Researcher: Which surface of the target does this nanobody cover? The target is a conserved protein of unknown function, with a DUF2442 domain, from the GvMRE endosymbiont of Glomus versiforme.

Target sequence: MTRLQEVLQSFRQNERIDVLKKIEEITSGAGKISIVNLVVGEEKITAQLNDGRELSIPIDWFAKWGIENATTDKLKKYEIWEGEEIYFPDLDEVLGIEKFTDGFDAPCE

Starting nanobody: EVQLQASGGGFVQPGGSLRLSCAASGYTLSDYPVGWFRQAPGKEREFVSAIGSGSGSRTYYADSVKGRFTISRDNSKNTVYLQMNSLRAEDTATYYCAPPLGNYGGSSEVNYGYWGQGTQVTVSS

Modelled complex:
Amino acid sequence: MTRLQEVLQSFRQNERIDVLKKIEEITSGAGKISIVNLVVGEEKITAQLNDGRELSIPIDWFAKWGIENATTDKLKKYEIWEGEEIYFPDLDEVLGIEKFTDGFDAPCE
Amino acid sequence: EVQLQASGGGFVQPGGSLRLSCAASGYTLSDYPVGWFRQAPGKEREFVSAIGSGSGSRTYYADSVKGRFTISRDNSKNTVYLQMNSLRAEDTATYYCAPPLGNYGGSSEVNYGYWGQGTQVTVSS
Repeated sequence: MTRLQEVLQSFRQNERIDVLKKIEEITSGAGKISIVNLVVGEEKITAQLNDGRELSIPIDWFAKWGIENATTDKLKKYEIWEGEEIYFPDLDEVLGIEKFTDGFDAPCE
Repeated sequence: EVQLQASGGGFVQPGGSLRLSCAASGYTLSDYPVGWFRQAPGKEREFVSAIGSGSGSRTYYADSVKGRFTISRDNSKNTVYLQMNSLRAEDTATYYCAPPLGNYGGSSEVNYGYWGQGTQVTVSS
């Protein structure tokens, strides 16, 4: 395991909570609602927001949007960008915060 | 010590072009987002551009560089590039590339760490 891999894995295990808290503090200070974490369950995904809410959407929505093969394993690989959107690299798809706050038909920003 | 290596800087006239490279050895760079930042003397480090993991289809740019700079990745070479066109004097800075501190990307430097030495870009007539 390289040194970079060791440092990055430590953020994924022991220090990830500290980074998440730092992002939450910054986004809360900016006054906009932001995604600070994503929890991927068997039938739904849940966005944890910086105002303390947890909002869930069904994974079945991906198929209704025309995104096939959105398995939980693929959804567990994600990146949160600016607290506003989630990128899923194994699907090459983006999901905006508005889908959690405004629902299935929310327009992308 | 755990750092990405930026290279490709130099002196260029206004309107010119440069391509910066961000490389790592011994690990797979395509598994991670990469951000480019720059810092001019006496100024704070500012966001330039970022690229998502994987294919690199997700790209982000600061407003000041949109339309002039293009970020890309070549995963077969384990390298991220920043193509800088139509360079201006205000683009003069040390340019850094950095990995994220977690599964987070964006324009804020707090999302990134392990800053290396960077590469100098000087735009002067």

Modeller: It covers the target's N-terminal helical region and the strands around Trp81, where aromatic and acidic side chains mix. Numbering runs sequentially along each chain, with no antibody scheme. Every structure and binding verdict here is a prediction from a modelled interface, not a measurement. The baseline is the best design so far.

Researcher: Is binding worse or better with tyrosine 114 to leucine, in CDR3?

Modeller: Neither; it is predicted to be about the same. Tyr114 rests on target Val7, while leucine reaches target Leu8 and Phe11. One hydrophobic contact seems to stand in for another, and the baseline stays.

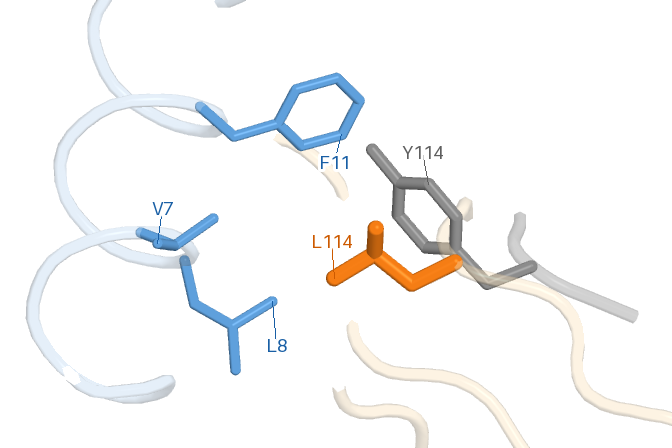
Tyrosine 114 to leucine near target Val7, Leu8 and Phe11, with the old side chain gray, the new one orange and target residues blue. The close-ups each come from a single predicted structure, whose polar contacts are dashed; the description keeps to bonds found in a majority of the models.

Researcher: What would you expect from valine 110 to leucine, also in CDR3?

Modeller: Expect roughly unchanged binding. The pose shifts and leucine gives up valine's contact with target Ile26, which suggests that contact matters little. Valine remains.

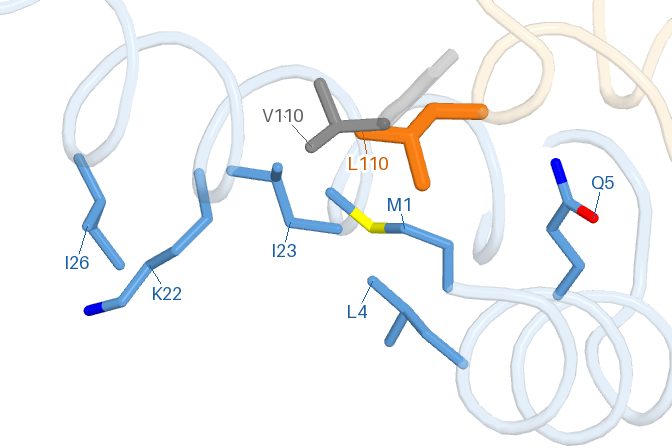
Valine 110 to leucine near target Ile23 and Ile26.

Researcher: How does leucine 101 to phenylalanine with asparagine 103 to proline, both in CDR3, compare with the baseline?

Modeller: It probably outperforms the baseline, and replaces it. In a shifted pose, Phe101 lies against target Leu8, where leucine met Val19. Pro103 keeps the backbone hydrogen bond to target Ile80 and adds packing against Tyr78. Proline may stiffen the loop, but neither substitution can take the credit alone.

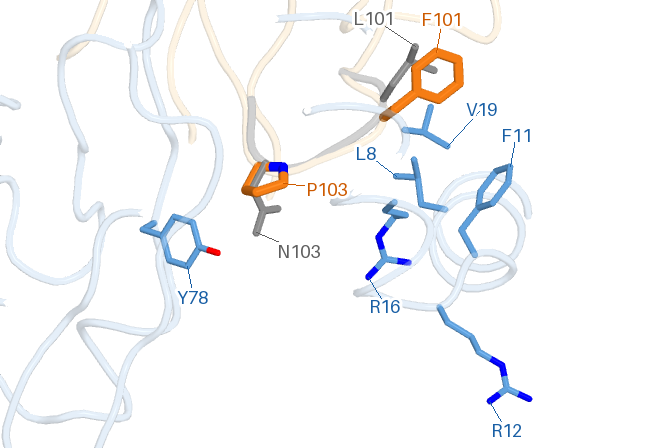
Leucine 101 to phenylalanine and asparagine 103 to proline near target Leu8, Val19 and Tyr78.

Researcher: Is serine 53 to glutamate, in CDR2, worth synthesizing for tighter binding?

Modeller: No, it probably binds far worse, and has no reliable pose. Ser53 hydrogen-bonds to target Glu79 through both backbone and side chain. Glutamate likely brings too much bulk, and a like charge as well.

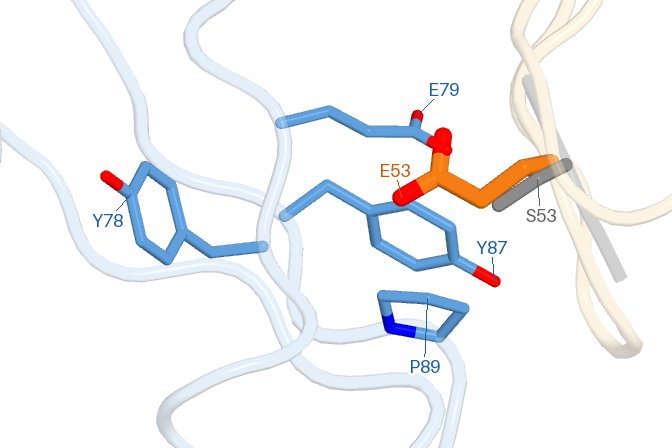
Serine 53 to glutamate, overlaid on the baseline pose near target Glu79.

Researcher: Is glycine 52 to lysine, next door, worse or better?

Modeller: Far worse, by prediction, with no dependable pose. Gly52 only grazes target Glu79 and Trp81, and there may be no room for a long side chain, even with an acid nearby.

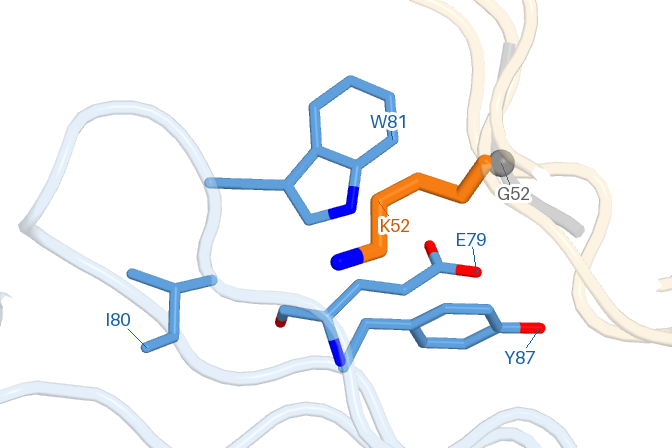
Glycine 52 to lysine, overlaid on the baseline pose near target Glu79 and Trp81.

Researcher: What should I expect from tyrosine 27 to serine, in CDR1?

Modeller: Expect much weaker binding, likely; the mutant's placement is uncertain. Tyr27 has no lasting target contact in this baseline, so contacts don't explain it. Its ring may support the loop's shape.

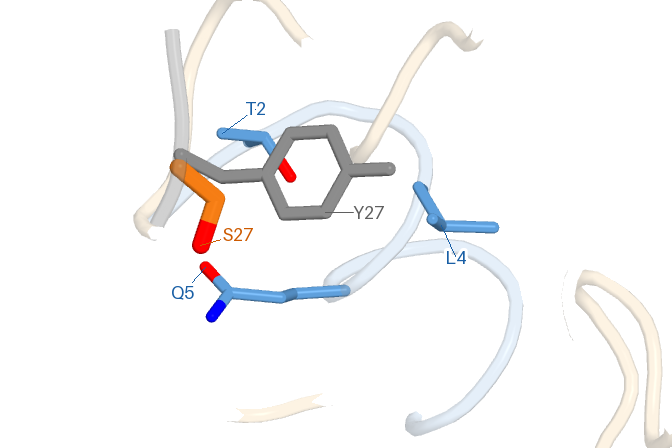
Tyrosine 27 to serine, overlaid on the baseline pose near target Leu4 and Gln5.

Researcher: How does phenylalanine 101 to serine measure up?

Modeller: It probably falls far below the baseline, and finds no convincing pose. A small polar side chain presumably cannot replace the ring against target Leu8.

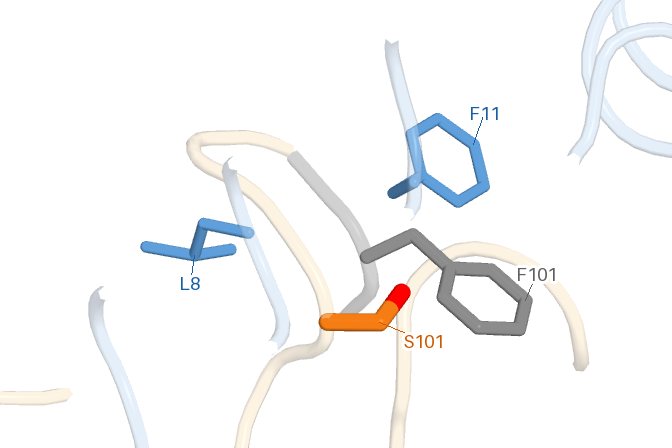
Phenylalanine 101 to serine near target Leu8 and Phe11.

Researcher: Is isoleucine 51 to phenylalanine, in CDR2, worth making?

Modeller: No, predicted binding is far worse, without a trustworthy pose. Ile51 hardly meets target Trp81. This position usually faces into the nanobody, so a ring might distort the loop from within.

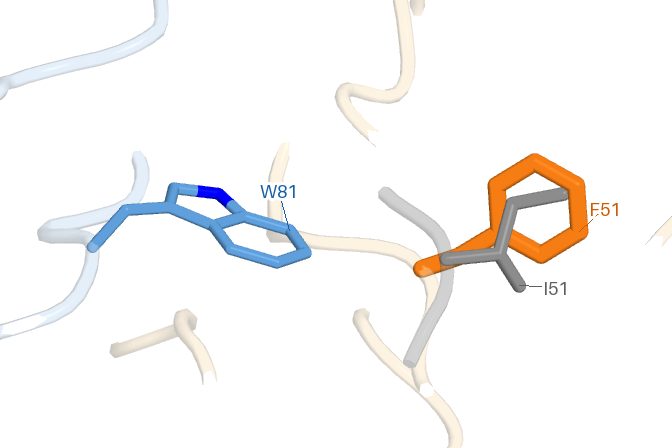
Isoleucine 51 to phenylalanine, overlaid on the baseline pose near target Trp81.

Researcher: Is binding worse or better with arginine 58 to histidine, in CDR2?

Modeller: Far better, in the model, and this becomes the baseline. Histidine keeps the packing against target Trp81 and Tyr87, and trades the salt bridge with Glu85 for a hydrogen bond. A compact ring may suit these aromatic neighbours better than a long, flexible cation.

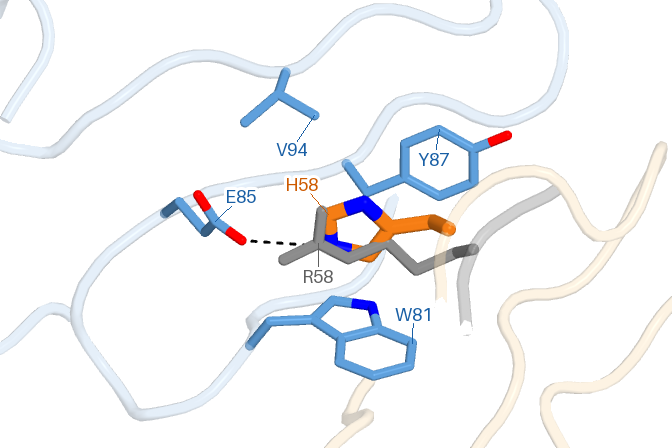
Arginine 58 to histidine near target Trp81, Glu85 and Tyr87.

Researcher: What would you expect from serine 53 to tyrosine, glycine 54 to glutamate and phenylalanine 101 to threonine together?

Modeller: Expect much weaker binding, with no settled pose. The mutant gives up the serine that bonds to target Glu79, and enlarges a glycine that skims target Pro89. Phe101 has no persistent contact in this baseline. The blame can't be divided.

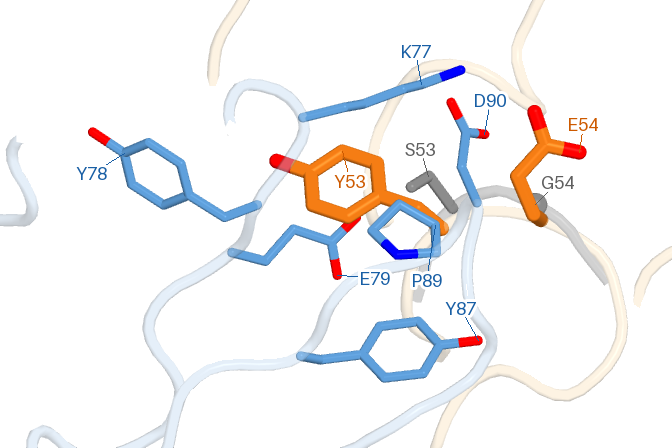
Serine 53 to tyrosine and glycine 54 to glutamate, overlaid on the baseline pose near target Glu79 and Pro89.

Researcher: Evaluate glycine 52 to serine, proline 103 to asparagine and valine 110 to isoleucine as one mutant.

Modeller: It probably underperforms the baseline. The pose shifts, and Ser52 meets target Tyr87, but position 103 loses target Tyr78 while keeping its backbone bond. Binder His58 also moves from target Trp81 to Val94. Position 110 holds no contact either way. The lost aromatic packing may be the cost.

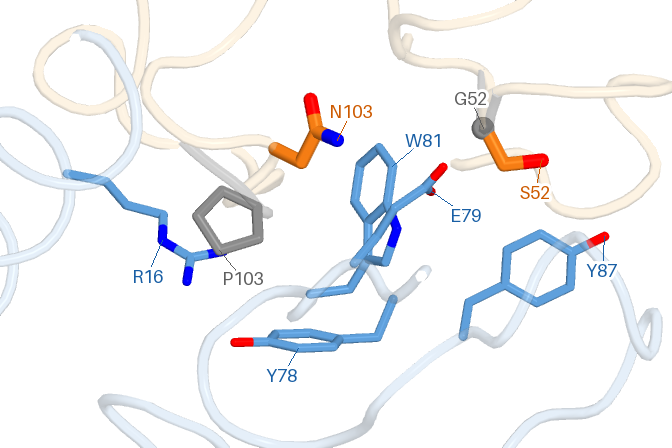
Glycine 52 to serine and proline 103 to asparagine near target Tyr78, Trp81 and Tyr87, with the old binder laid onto the new pose.

Researcher: Is serine 53 to leucine with serine 57 to glycine, both in CDR2, worth synthesizing?

Modeller: No, it probably binds far worse, and its pose is unresolved. It removes the hydroxyls that serve target Glu79 and, from position 57, target Tyr87 and Asp92. Either loss could matter.

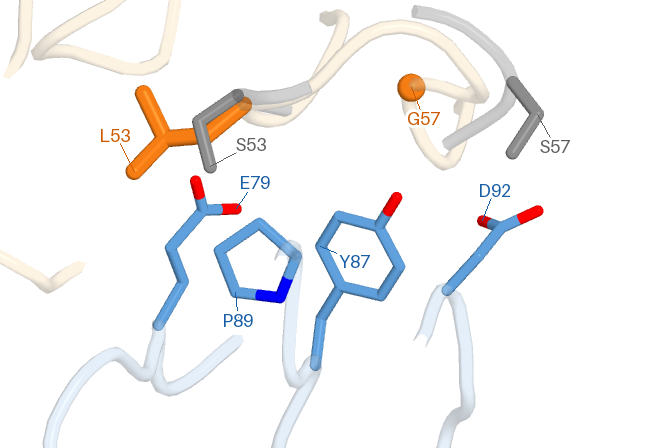
Serine 53 to leucine and serine 57 to glycine near target Glu79, Tyr87 and Asp92.

Researcher: Is proline 33 to isoleucine, in CDR1, worse or better?

Modeller: Better, as predicted, so it joins the baseline. Proline lies against target Glu79 alone, while isoleucine also reaches Trp81, plausibly covering more of its ring. Binder Gly105 also regains a backbone hydrogen bond with target Glu82.

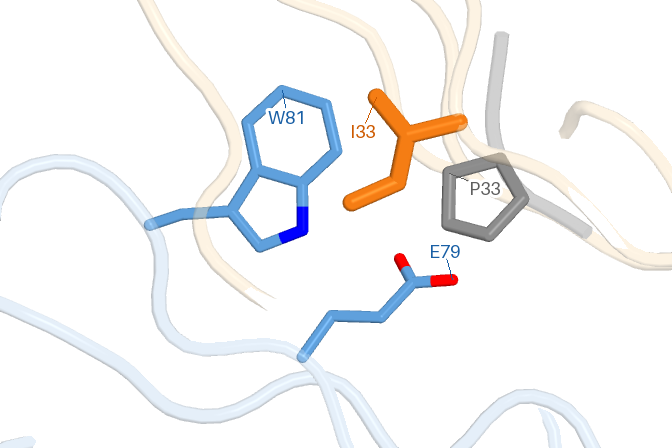
Proline 33 to isoleucine near target Glu79 and Trp81.

Researcher: What do you expect from proline 103 to leucine?

Modeller: Expect much weaker binding, probably, with no firm pose. Pro103 nestles against target Ile17 and Tyr78 while its backbone bonds to Ile80. Leucine is hydrophobic too, so shape or backbone restraint seems to be what counts.

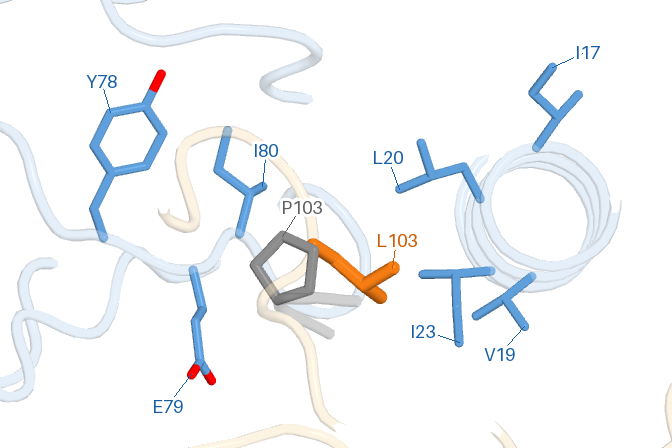
Proline 103 to leucine near target Ile17, Tyr78 and Ile80.

Researcher: How does serine 107 to glycine, in CDR3, compare?

Modeller: It probably trails the baseline by far, and cannot be placed reliably. Ser107 holds target Glu82 through backbone and side-chain hydrogen bonds. Glycine removes the hydroxyl and may loosen the loop.

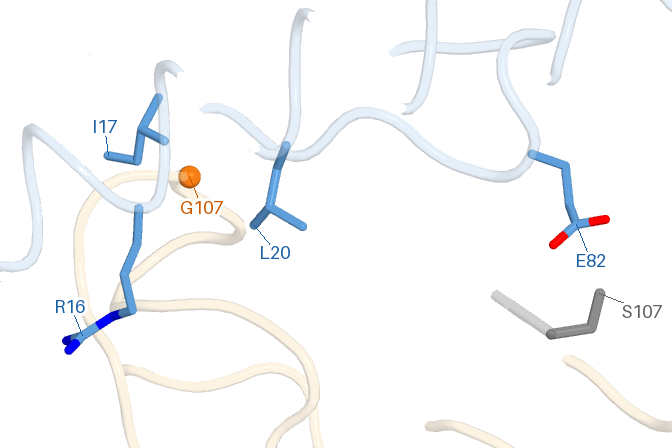
Serine 107 to glycine, overlaid on the baseline pose near target Glu82.

Researcher: Is proline 103 to asparagine with tyrosine 104 to phenylalanine worth making?

Modeller: No, it is expected to bind far worse, with no credible pose. Besides losing the proline, it removes the hydroxyl that binder Tyr104 offers to the backbone of target Val36, while its ring lies on Leu20 and Ile80. Earlier designs hold a pose with Asn103, so that hydroxyl is a suspect, though it isn't tested alone.

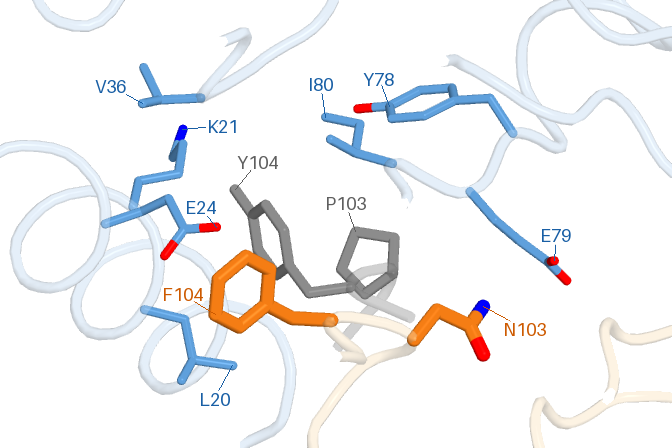
Proline 103 to asparagine and tyrosine 104 to phenylalanine, overlaid on the baseline pose near target Val36, Tyr78 and Ile80.

Researcher: Is binding worse or better with tyrosine 27 to phenylalanine, histidine 58 to tyrosine and, in CDR3, proline 100 to alanine?

Modeller: Better, according to the prediction, and all three carry forward. The pose shifts, and Phe27 reaches target Leu4, as do binder Val2 and Tyr114, while binder Phe101 meets target Phe11. Tyr58 keeps histidine's partners, target Trp81, Glu85, Tyr87 and Val94. Position 100 has no stable contact before or after. Added packing on the helix may explain the gain, but no substitution is isolated.

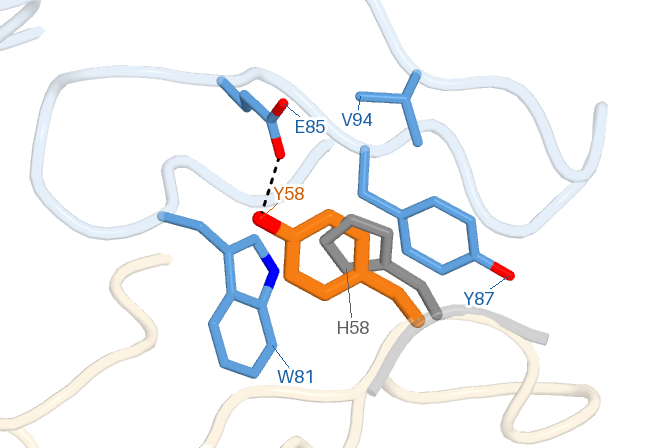
Histidine 58 to tyrosine near target Trp81, Glu85, Tyr87 and Val94.

Researcher: What would you expect from tyrosine 114 to phenylalanine?

Modeller: Expect about the same binding, so tyrosine stays. The pose shifts and the contacts with target Arg3 and Leu4 lapse. As with leucine earlier, the position appears tolerant.

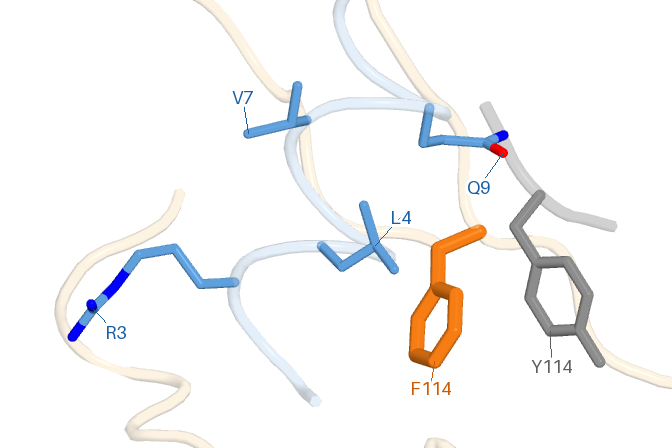
Tyrosine 114 to phenylalanine near target Arg3 and Leu4.

Researcher: Evaluate alanine 50 to valine with serine 53 to arginine, both in CDR2.

Modeller: It probably underperforms the baseline by a wide margin. Val50 still touches target Trp81, and Arg53 gains a salt bridge with target Glu79 and a hydrogen bond to the backbone of Tyr78. Yet binder Ser57 loses target Asp92, and binder Tyr60 loses Trp81. Bulk from either substitution may unseat its neighbours.

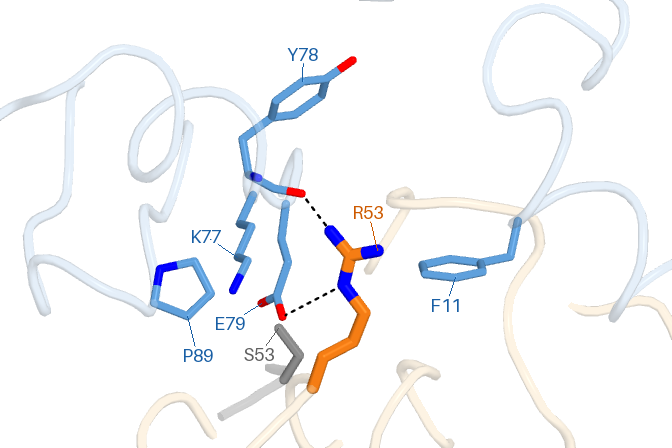
Serine 53 to arginine near target Tyr78 and Glu79.

Researcher: Which design is best overall?

Modeller: The one carrying Phe27, Ile33, Tyr58, Ala100, Phe101 and Pro103. It is predicted to bind far better than the start, with a confidently modelled interface.

Final sequence: EVQLQASGGGFVQPGGSLRLSCAASGFTLSDYIVGWFRQAPGKEREFVSAIGSGSGSYTYYADSVKGRFTISRDNSKNTVYLQMNSLRAEDTATYYCAPAFGPYGGSSEVNYGYWGQGTQVTVSS

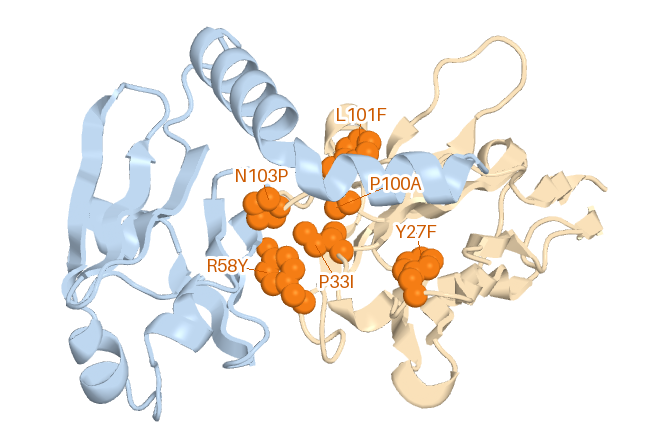
The whole final complex, with the target pale blue, the binder pale orange and side chains that differ from the start as orange spheres.

Researcher: What does this target want from a binder?

Modeller: The predictions favor surrounding target Trp81 with binder Ile33, Ala50, Tyr60 and a hydrogen-bonding ring at 58. They favor serines at binder positions 53, 57 and 107, facing target Glu79, Asp92 and Glu82. In CDR3, they favor Pro103 and Gly105 pairing backbone to backbone with the target around Ile80, and Tyr104 reaching target Val36. Rings at binder positions 27 and 101 suit the hydrophobic face of the target's first helix, while 110 and 114 tolerate the hydrophobic swaps tried.

They disfavor extra bulk at binder positions 51 to 53, serine at 27 or 101, leucine at 103 and glycine at 107. Adding positive charge near the target's acids brings no predicted benefit in these mutants, where close fit appears to matter more.